# Designing a minibinder for a pyridoxamine 5'-phosphate oxidase domain

The target is a pyridoxamine 5'-phosphate oxidase N-terminal domain-containing protein from Loigolactobacillus.

Target sequence: MSAKDKFDQIMQEATQVSIATLTVDGKAPDVRIVLFVYLPTTHQLLFMTGTNAPKVAQIAAHSAAAFTTQAVGNQNFARAKQAKVQKVTPTEAMKKAYSDKFPATAAYAAHSDFFTVDFDSVAVTADNQTETITF

Starting minibinder: MSEALKKFLKQMEKVEQQFTDKKAKKEFKKAAEEFLEAFDKKDDKGLEKAAEKLSKLVMDGEPPDAPAFLLAMQAVVEEQ

The predicted pose of the binder on its target:
Amino acid sequence: MSAKDKFDQIMQEATQVSIATLTVDGKAPDVRIVLFVYLPTTHQLLFMTGTNAPKVAQIAAHSAAAFTTQAVGNQNFARAKQAKVQKVTPTEAMKKAYSDKFPATAAYAAHSDFFTVDFDSVAVTADNQTETITF
Amino acid sequence: MSEALKKFLKQMEKVEQQFTDKKAKKEFKKAAEEFLEAFDKKDDKGLEKAAEKLSKLVMDGEPPDAPAFLLAMQAVVEEQ
């Protein structure tokens, strides 16, 4: 199984990711856990959050981010040290991908802000090995 | 009681304690009570409204167990 296949499996199975952002003044990191969906066609994470959450203002001020997924299976996970988070108007495909994974939260989606996470590379840990994938 | 409801009640208690803002904690407690009442009464509209309130509160407040709470709530809603 290729590193990309392992990455795709992790991202399909994992539901939670820790995302680090910068405070509005850019002087410190901040971090929290969110639900996410992986969009395999564009190699992005998608998450939504409440419009008054602190991360919303932080991301508006600074797009720099990093992430690590929850561990799944036999302690498999993925992390990116350099990522970009941006607010988006979700496409119908994005909304469907999110609601397919999290149907009970779909009713709140109309009142939420949506964000994509872009990354040029990701470190994939699976089978007691770590491999870096570039996109 | 179902395993989904047991897990929801456990996550609800955790998340309530994780709110540091007193107003948000009070609103969370009230919305959680509304959710449980709607669930007991088989009130689908009330359940949806309470779930929306709870979702907003945990997403805005960013308690560490917000994701786990949302998943537990989803499992309860899906059992209806």

All structures here are computed, and every effect on binding is an estimate that no experiment has tested.

## Helices 3 and 4 and the loop between them

What do L71S and V77L, both in binder helix 4, do to the starting design?

Computed binding goes down sharply, so the starting design remains the reference, the design to beat. Binder Leu71 rests against target Leu35 and Phe102, whereas serine only grazes Leu35. Position 77 skims target Ala104 as either residue. Lost hydrophobic contact at 71 is the likelier cause, though the mutations are not tested separately.

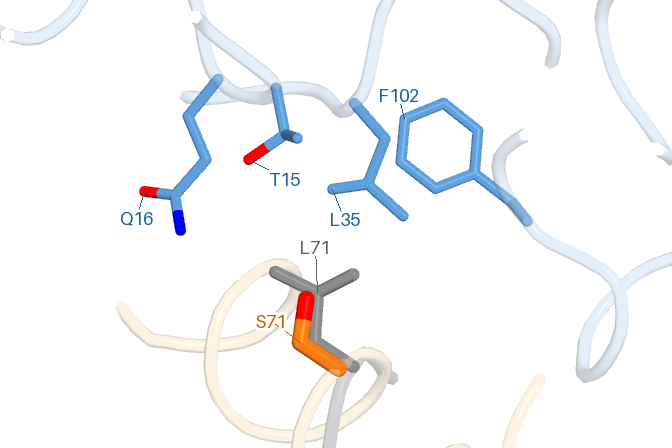
L71S beside target Leu35 and Phe102, with the old side chain gray, the new one orange and target residues blue. These views use one predicted model apiece and draw its polar contacts as dashes; the text goes by what most predictions agree on, which may be fewer bonds.

How does the design fare with M59T and D60H at the end of helix 3?

It ranks far lower. In the reference, binder Met59 lies against target Met48, Thr49 and Tyr108, and binder Asp60 hydrogen-bonds to the backbone of target Asn52. The variant cannot be placed reliably on the target, so its contacts are unknown.

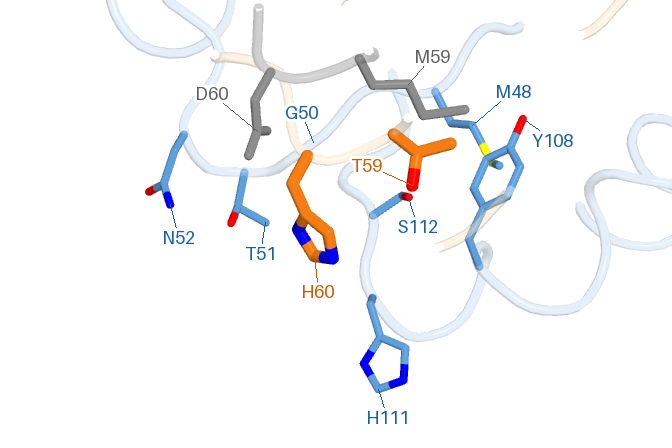
M59T and D60H near target Met48, Gly50, Asn52 and Tyr108.

What follows from K56L in helix 3 and E62Y in the loop after it?

Predicted binding is weaker. Binder Glu62 forms salt bridges with target Arg32 and Lys55. Tyrosine still touches both and hydrogen-bonds to the backbone of target Ile33, but it has no charge to pair with them, a plausible cost. Binder position 56 also trades target Tyr108 for His111.

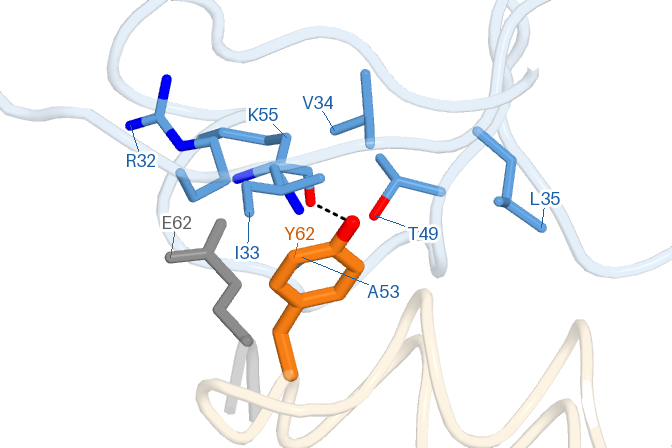
E62Y among target Arg32, Ile33, Val34 and Lys55.

Suppose helix 4 takes L71V and V77F: which way does computed binding move?

It goes down a long way. Binder Phe77 makes fuller contact with target Ala104, but Val71 loses target Phe102 and only brushes Thr15 and Leu35. Binder Glu62 also loses its hydrogen bond to the target backbone. Since valine is hydrophobic but shorter than leucine, position 71 appears to need reach as well.

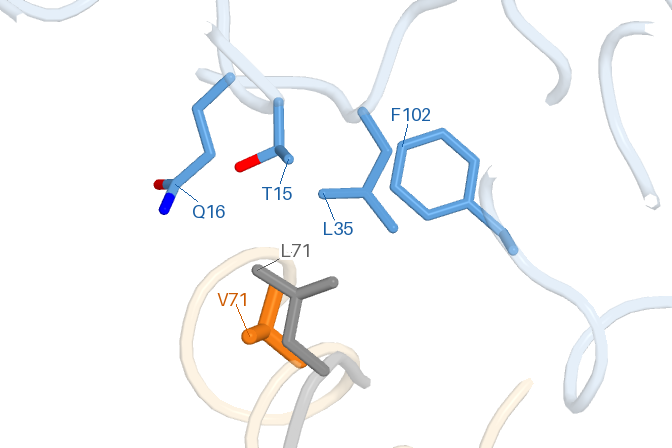
L71V facing target Thr15, Leu35 and Phe102.

What happens when helix 3 carries M59L and D60M?

The modelled interface deteriorates. Binder Leu59 keeps target Tyr108 but loses Met48 and Thr49. Binder Met60 stays against target Gly50 and Asn52 without aspartate's hydrogen bond, and binder Glu62 loses its salt bridge to target Arg32. The missing polar links may matter as much as the altered packing.

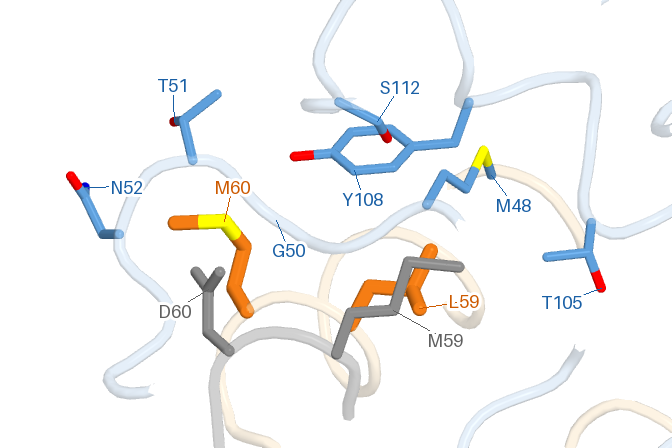
M59L and D60M alongside target Met48, Gly50, Asn52 and Tyr108.

Where does a step combining K56V, E62Q and L71Q, across both helices and the loop, rank?

It ranks much lower, and no dependable bound arrangement emerges. Glutamine removes the charge at binder position 62 and makes position 71 polar. Either could be costly, but there are no new contacts to check this against.

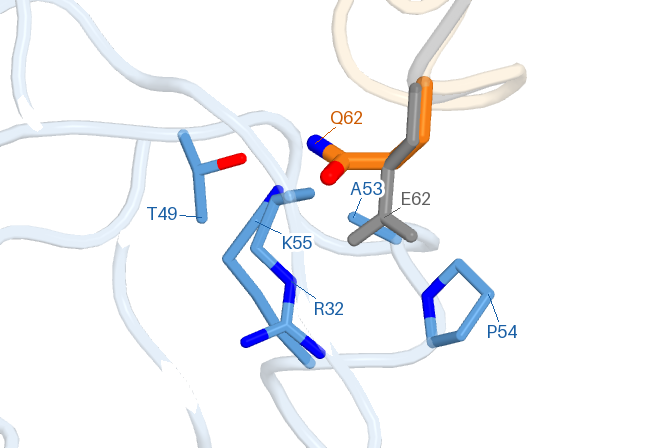
E62Q near target Arg32 and Lys55, with the variant laid onto the earlier design's pose.

## The rim of the interface and the turn out of helix 3

What is the effect of G46K in helix 3 with A68S in helix 4?

Predicted binding is stronger, and this design becomes the reference. Binder Ala68 hardly reaches target Gln16, while serine's hydroxyl hydrogen-bonds to it. Position 46 has no lasting target contact before or after, although replacing glycine may steady the helix. Either mutation could contribute.

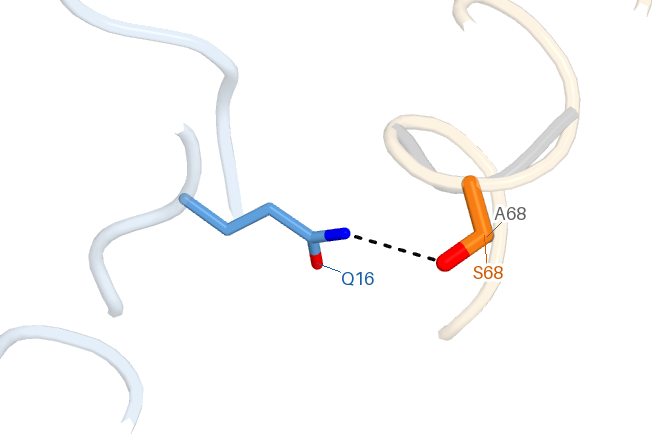
A68S next to target Gln16.

With those two mutations carried forward, what do M59Q, D60K and the loop mutation P64L bring?

They bring a steep drop in computed binding, with no trustworthy placement of the binder. In the reference, binder Asp60 hydrogen-bonds to the backbone of target Asn52 and Ala53, and lysine cannot accept such bonds. A more polar residue at 59 and a loop freed of Pro64's rigidity may add to the loss.

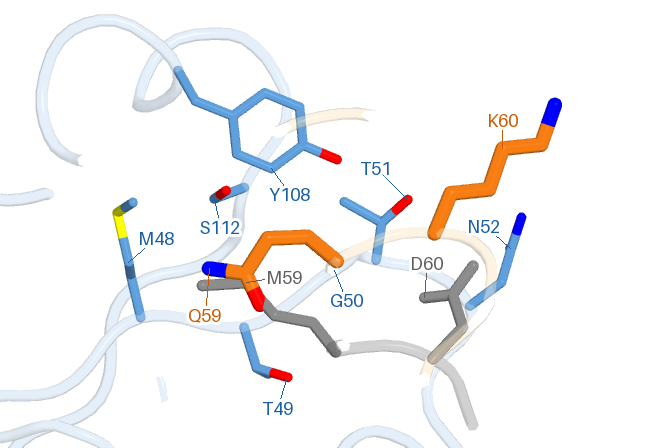
M59Q and D60K near target Thr49, Asn52 and Tyr108.

How does M59L do when paired with L9I in helix 1?

The pair ranks far lower. Binder Leu59 retains target Tyr108 but loses Thr49, and neighboring Asp60 lets go of target Asn52, hydrogen bond included. In this setting the end of helix 3 seems to sit less well. Binder position 9 makes no stable target contact, but an effect on the fold cannot be excluded.

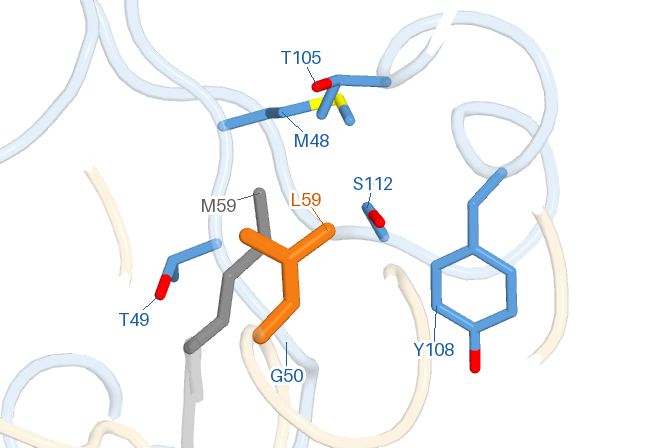
M59L among target Met48, Thr49, Gly50 and Tyr108.

What if E62S in the loop and E78S in helix 4 replace two glutamates?

Predicted binding is much weaker. Binder Ser62 merely skims target Ala53 and Lys55, leaving no salt bridges, and binder Met59 and Asp60 lose target Thr49 and Asn52, respectively. Binder Glu78 has only glancing contacts to give up, with target Pro103 and Ala104, so the loop mutation is the more probable cause.

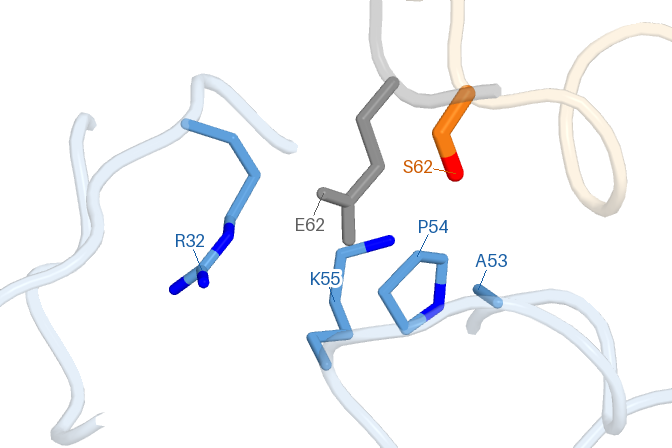
E62S beside target Arg32, Ala53, Pro54 and Lys55.

## The face of helix 3 and its neighbors

How does the interface respond to three aromatic residues, E52W and K56Y in helix 3 and L71F in helix 4?

It deteriorates in the model, and the binder docks differently. Binder Trp52 now covers target Thr15, Leu35 and Phe102, while Tyr56 meets target Leu35, Met48, Thr105 and Tyr108 and hydrogen-bonds to Ser112. Binder Phe71 has no consistent partner. The new contacts apparently do not repay the loss of the original arrangement.

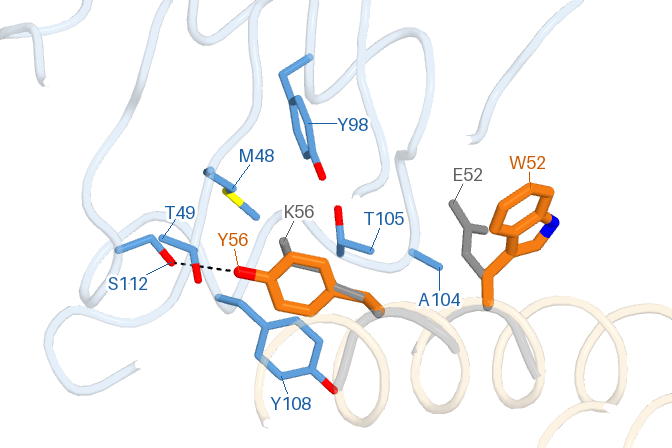
K56Y and E52W near target Met48, Thr105, Tyr108 and Ser112, with the old binder laid onto the new pose.

What comes of the hydrophobic pair E52L and E62I?

Computed binding goes down. Binder Leu52 settles against target Ala107 and Tyr108, which glutamate only grazes. Ile62, however, contacts just target Ala53, and the hydrogen bonds from binder Asp60 to target Asn52 and from binder Ser68 to target Gln16 disappear. Added nonpolar contact seems a poor trade for these bonds and the salt bridges.

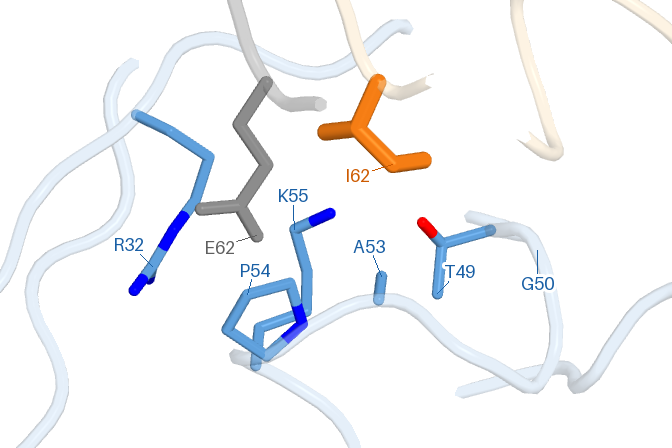
E62I near target Arg32, Ala53 and Lys55.

Does the ranking change with D60M in helix 3 and Q74Y in helix 4?

Yes, the variant ranks lower. Binder Met60 touches target Asn52 and Pro54 but makes none of aspartate's bonds to the backbone. Binder position 74 keeps target Ala104 and shifts from Phe102 to Thr105 and Tyr108, while binder Leu70 loses target Leu35. Either mutation could be responsible.

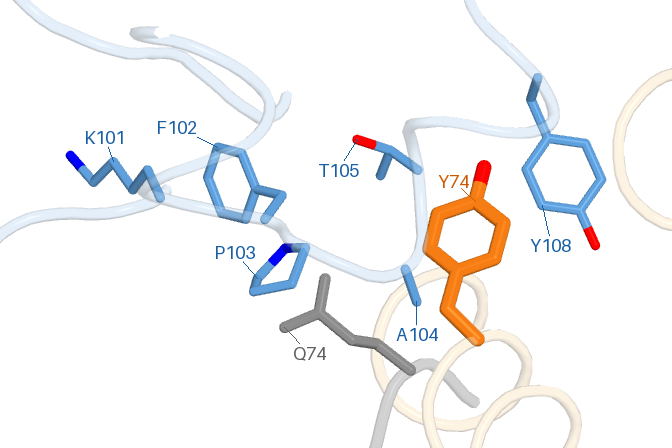
Q74Y among target Phe102, Ala104, Thr105 and Tyr108.

What results from lining helix 3 with E52H, K56F and M59F?

The modelled interface deteriorates greatly, and the binder again changes position. Its Phe59 moves to target Gln16 and Ile33 through Leu35, a patch that binder Pro67 covers in the starting design. His52 meets target Phe102, and Phe56 meets target Met48, Thr105 and Tyr108. Several bulky rings on this face may be incompatible with the original fit.

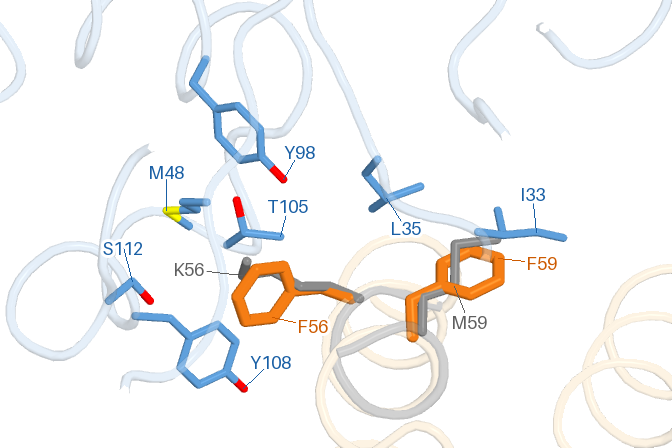
M59F and K56F near target Ile33, Leu35, Met48 and Tyr108, with the old binder laid onto the new pose.

And if the same helix receives S55V, K56D and D60N?

Computed binding goes up, and all three mutations enter the reference. Binder Val55 keeps serine's contact with target Tyr108 and adds Ala109, a suitable setting for a small hydrophobic group. Asn60 preserves the hydrogen bonds to the target backbone at Asn52 and Ala53 and also contacts Gly50, suggesting that a short polar side chain matters here more than charge. Asp56 only brushes target His111. Nearby, binder Glu48 and Glu52 close on target Tyr108, and the backbone of binder Met59 gains a hydrogen bond to target Thr49. No single mutation can claim the gain.

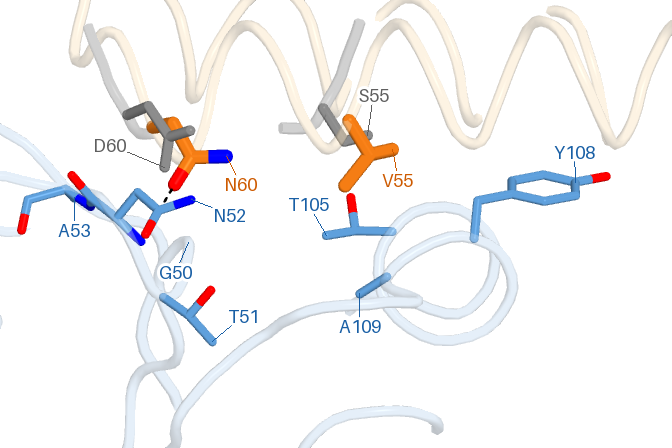
D60N and S55V with target Gly50, Asn52, Ala53, Tyr108 and Ala109.

## The middle of the interface

What do L70H and M73F in helix 4 do to this reference?

They make predicted binding far weaker. Binder His70 keeps leucine's contact with target Leu35 and adds Thr105, and Phe73 sits more firmly on target Ala104. Meanwhile binder Val55 loses target Ala109, and Asn60 loses its hydrogen bond to target Ala53. A polar ring beside a hydrophobic surface, or a nudge to helix 3, may outweigh the added contacts.

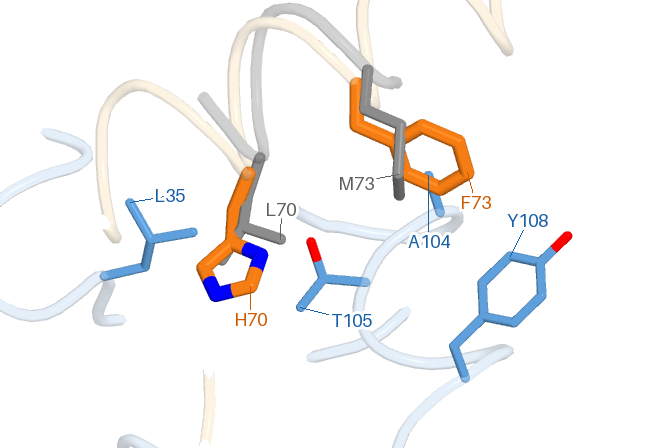
L70H and M73F facing target Leu35, Ala104, Thr105 and Tyr108.

How does M59L fare here, together with K7Q in helix 1?

The modelled interface improves, and both mutations are kept. Binder Leu59 gives up target Met48 but retains methionine's contact with Thr49 and its backbone hydrogen bonds to Thr49 and Gly50. Binder Glu62 gains a hydrogen bond to the backbone of target Lys55, while binder position 7 has no persistent target contact. These small shifts do not fully explain the result. Leucine may suit position 59 once the surrounding helix has changed, but its partner mutation also differs in every step that includes it.

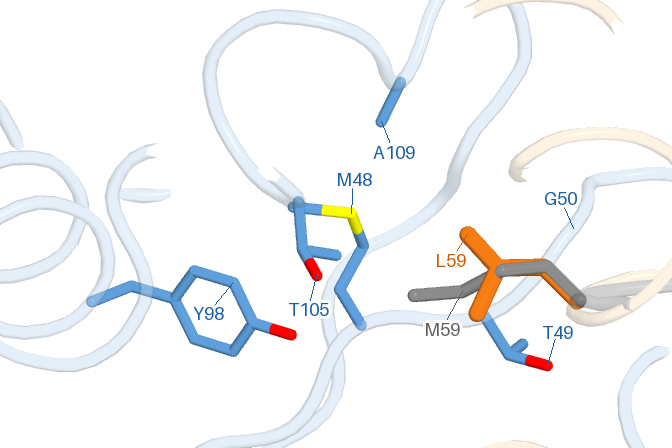
M59L beside target Met48, Thr49 and Gly50.

## The interface as a whole

That last step gives the best design overall, which carries K7Q, G46K, S55V, K56D, M59L, D60N and A68S. It ranks far higher than the start, and its interface is predicted with confidence.

Final sequence: MSEALKQFLKQMEKVEQQFTDKKAKKEFKKAAEEFLEAFDKKDDKKLEKAAEKLVDLVLNGEPPDAPSFLLAMQAVVEEQ

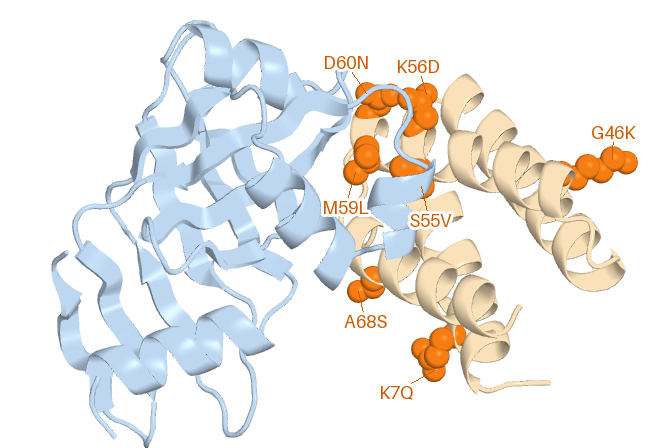
The final complex, with the target pale blue, the binder pale orange and side chains that differ from the start as orange spheres.

What does this target want from a binder?

The predictions favor glutamate at binder position 62, paired with target Arg32 and Lys55, and a short polar residue at 60, asparagine or aspartate, bonded to the target backbone around Asn52. Position 59 takes methionine or, in the final setting, leucine against target Thr49. Valine at 55 joins binder positions 48, 51, 52 and 77 around target Tyr108.

On helix 4, the favored design keeps Pro67 over target Ile33 through Leu35, leucines at 70 and 71 on the target's Leu35 and Phe102 patch, and Gln74 beside target Phe102 through Ala104. Serine at 68 supplies a hydrogen bond to target Gln16.

The predictions disfavor designs with an uncharged residue at 62, a long or bulky one at 60, a smaller or polar one at 71, histidine at 70, or several aromatic rings on helix 3. Because every step changes more than one residue, these preferences are inferred from combinations, and each may depend on its surroundings.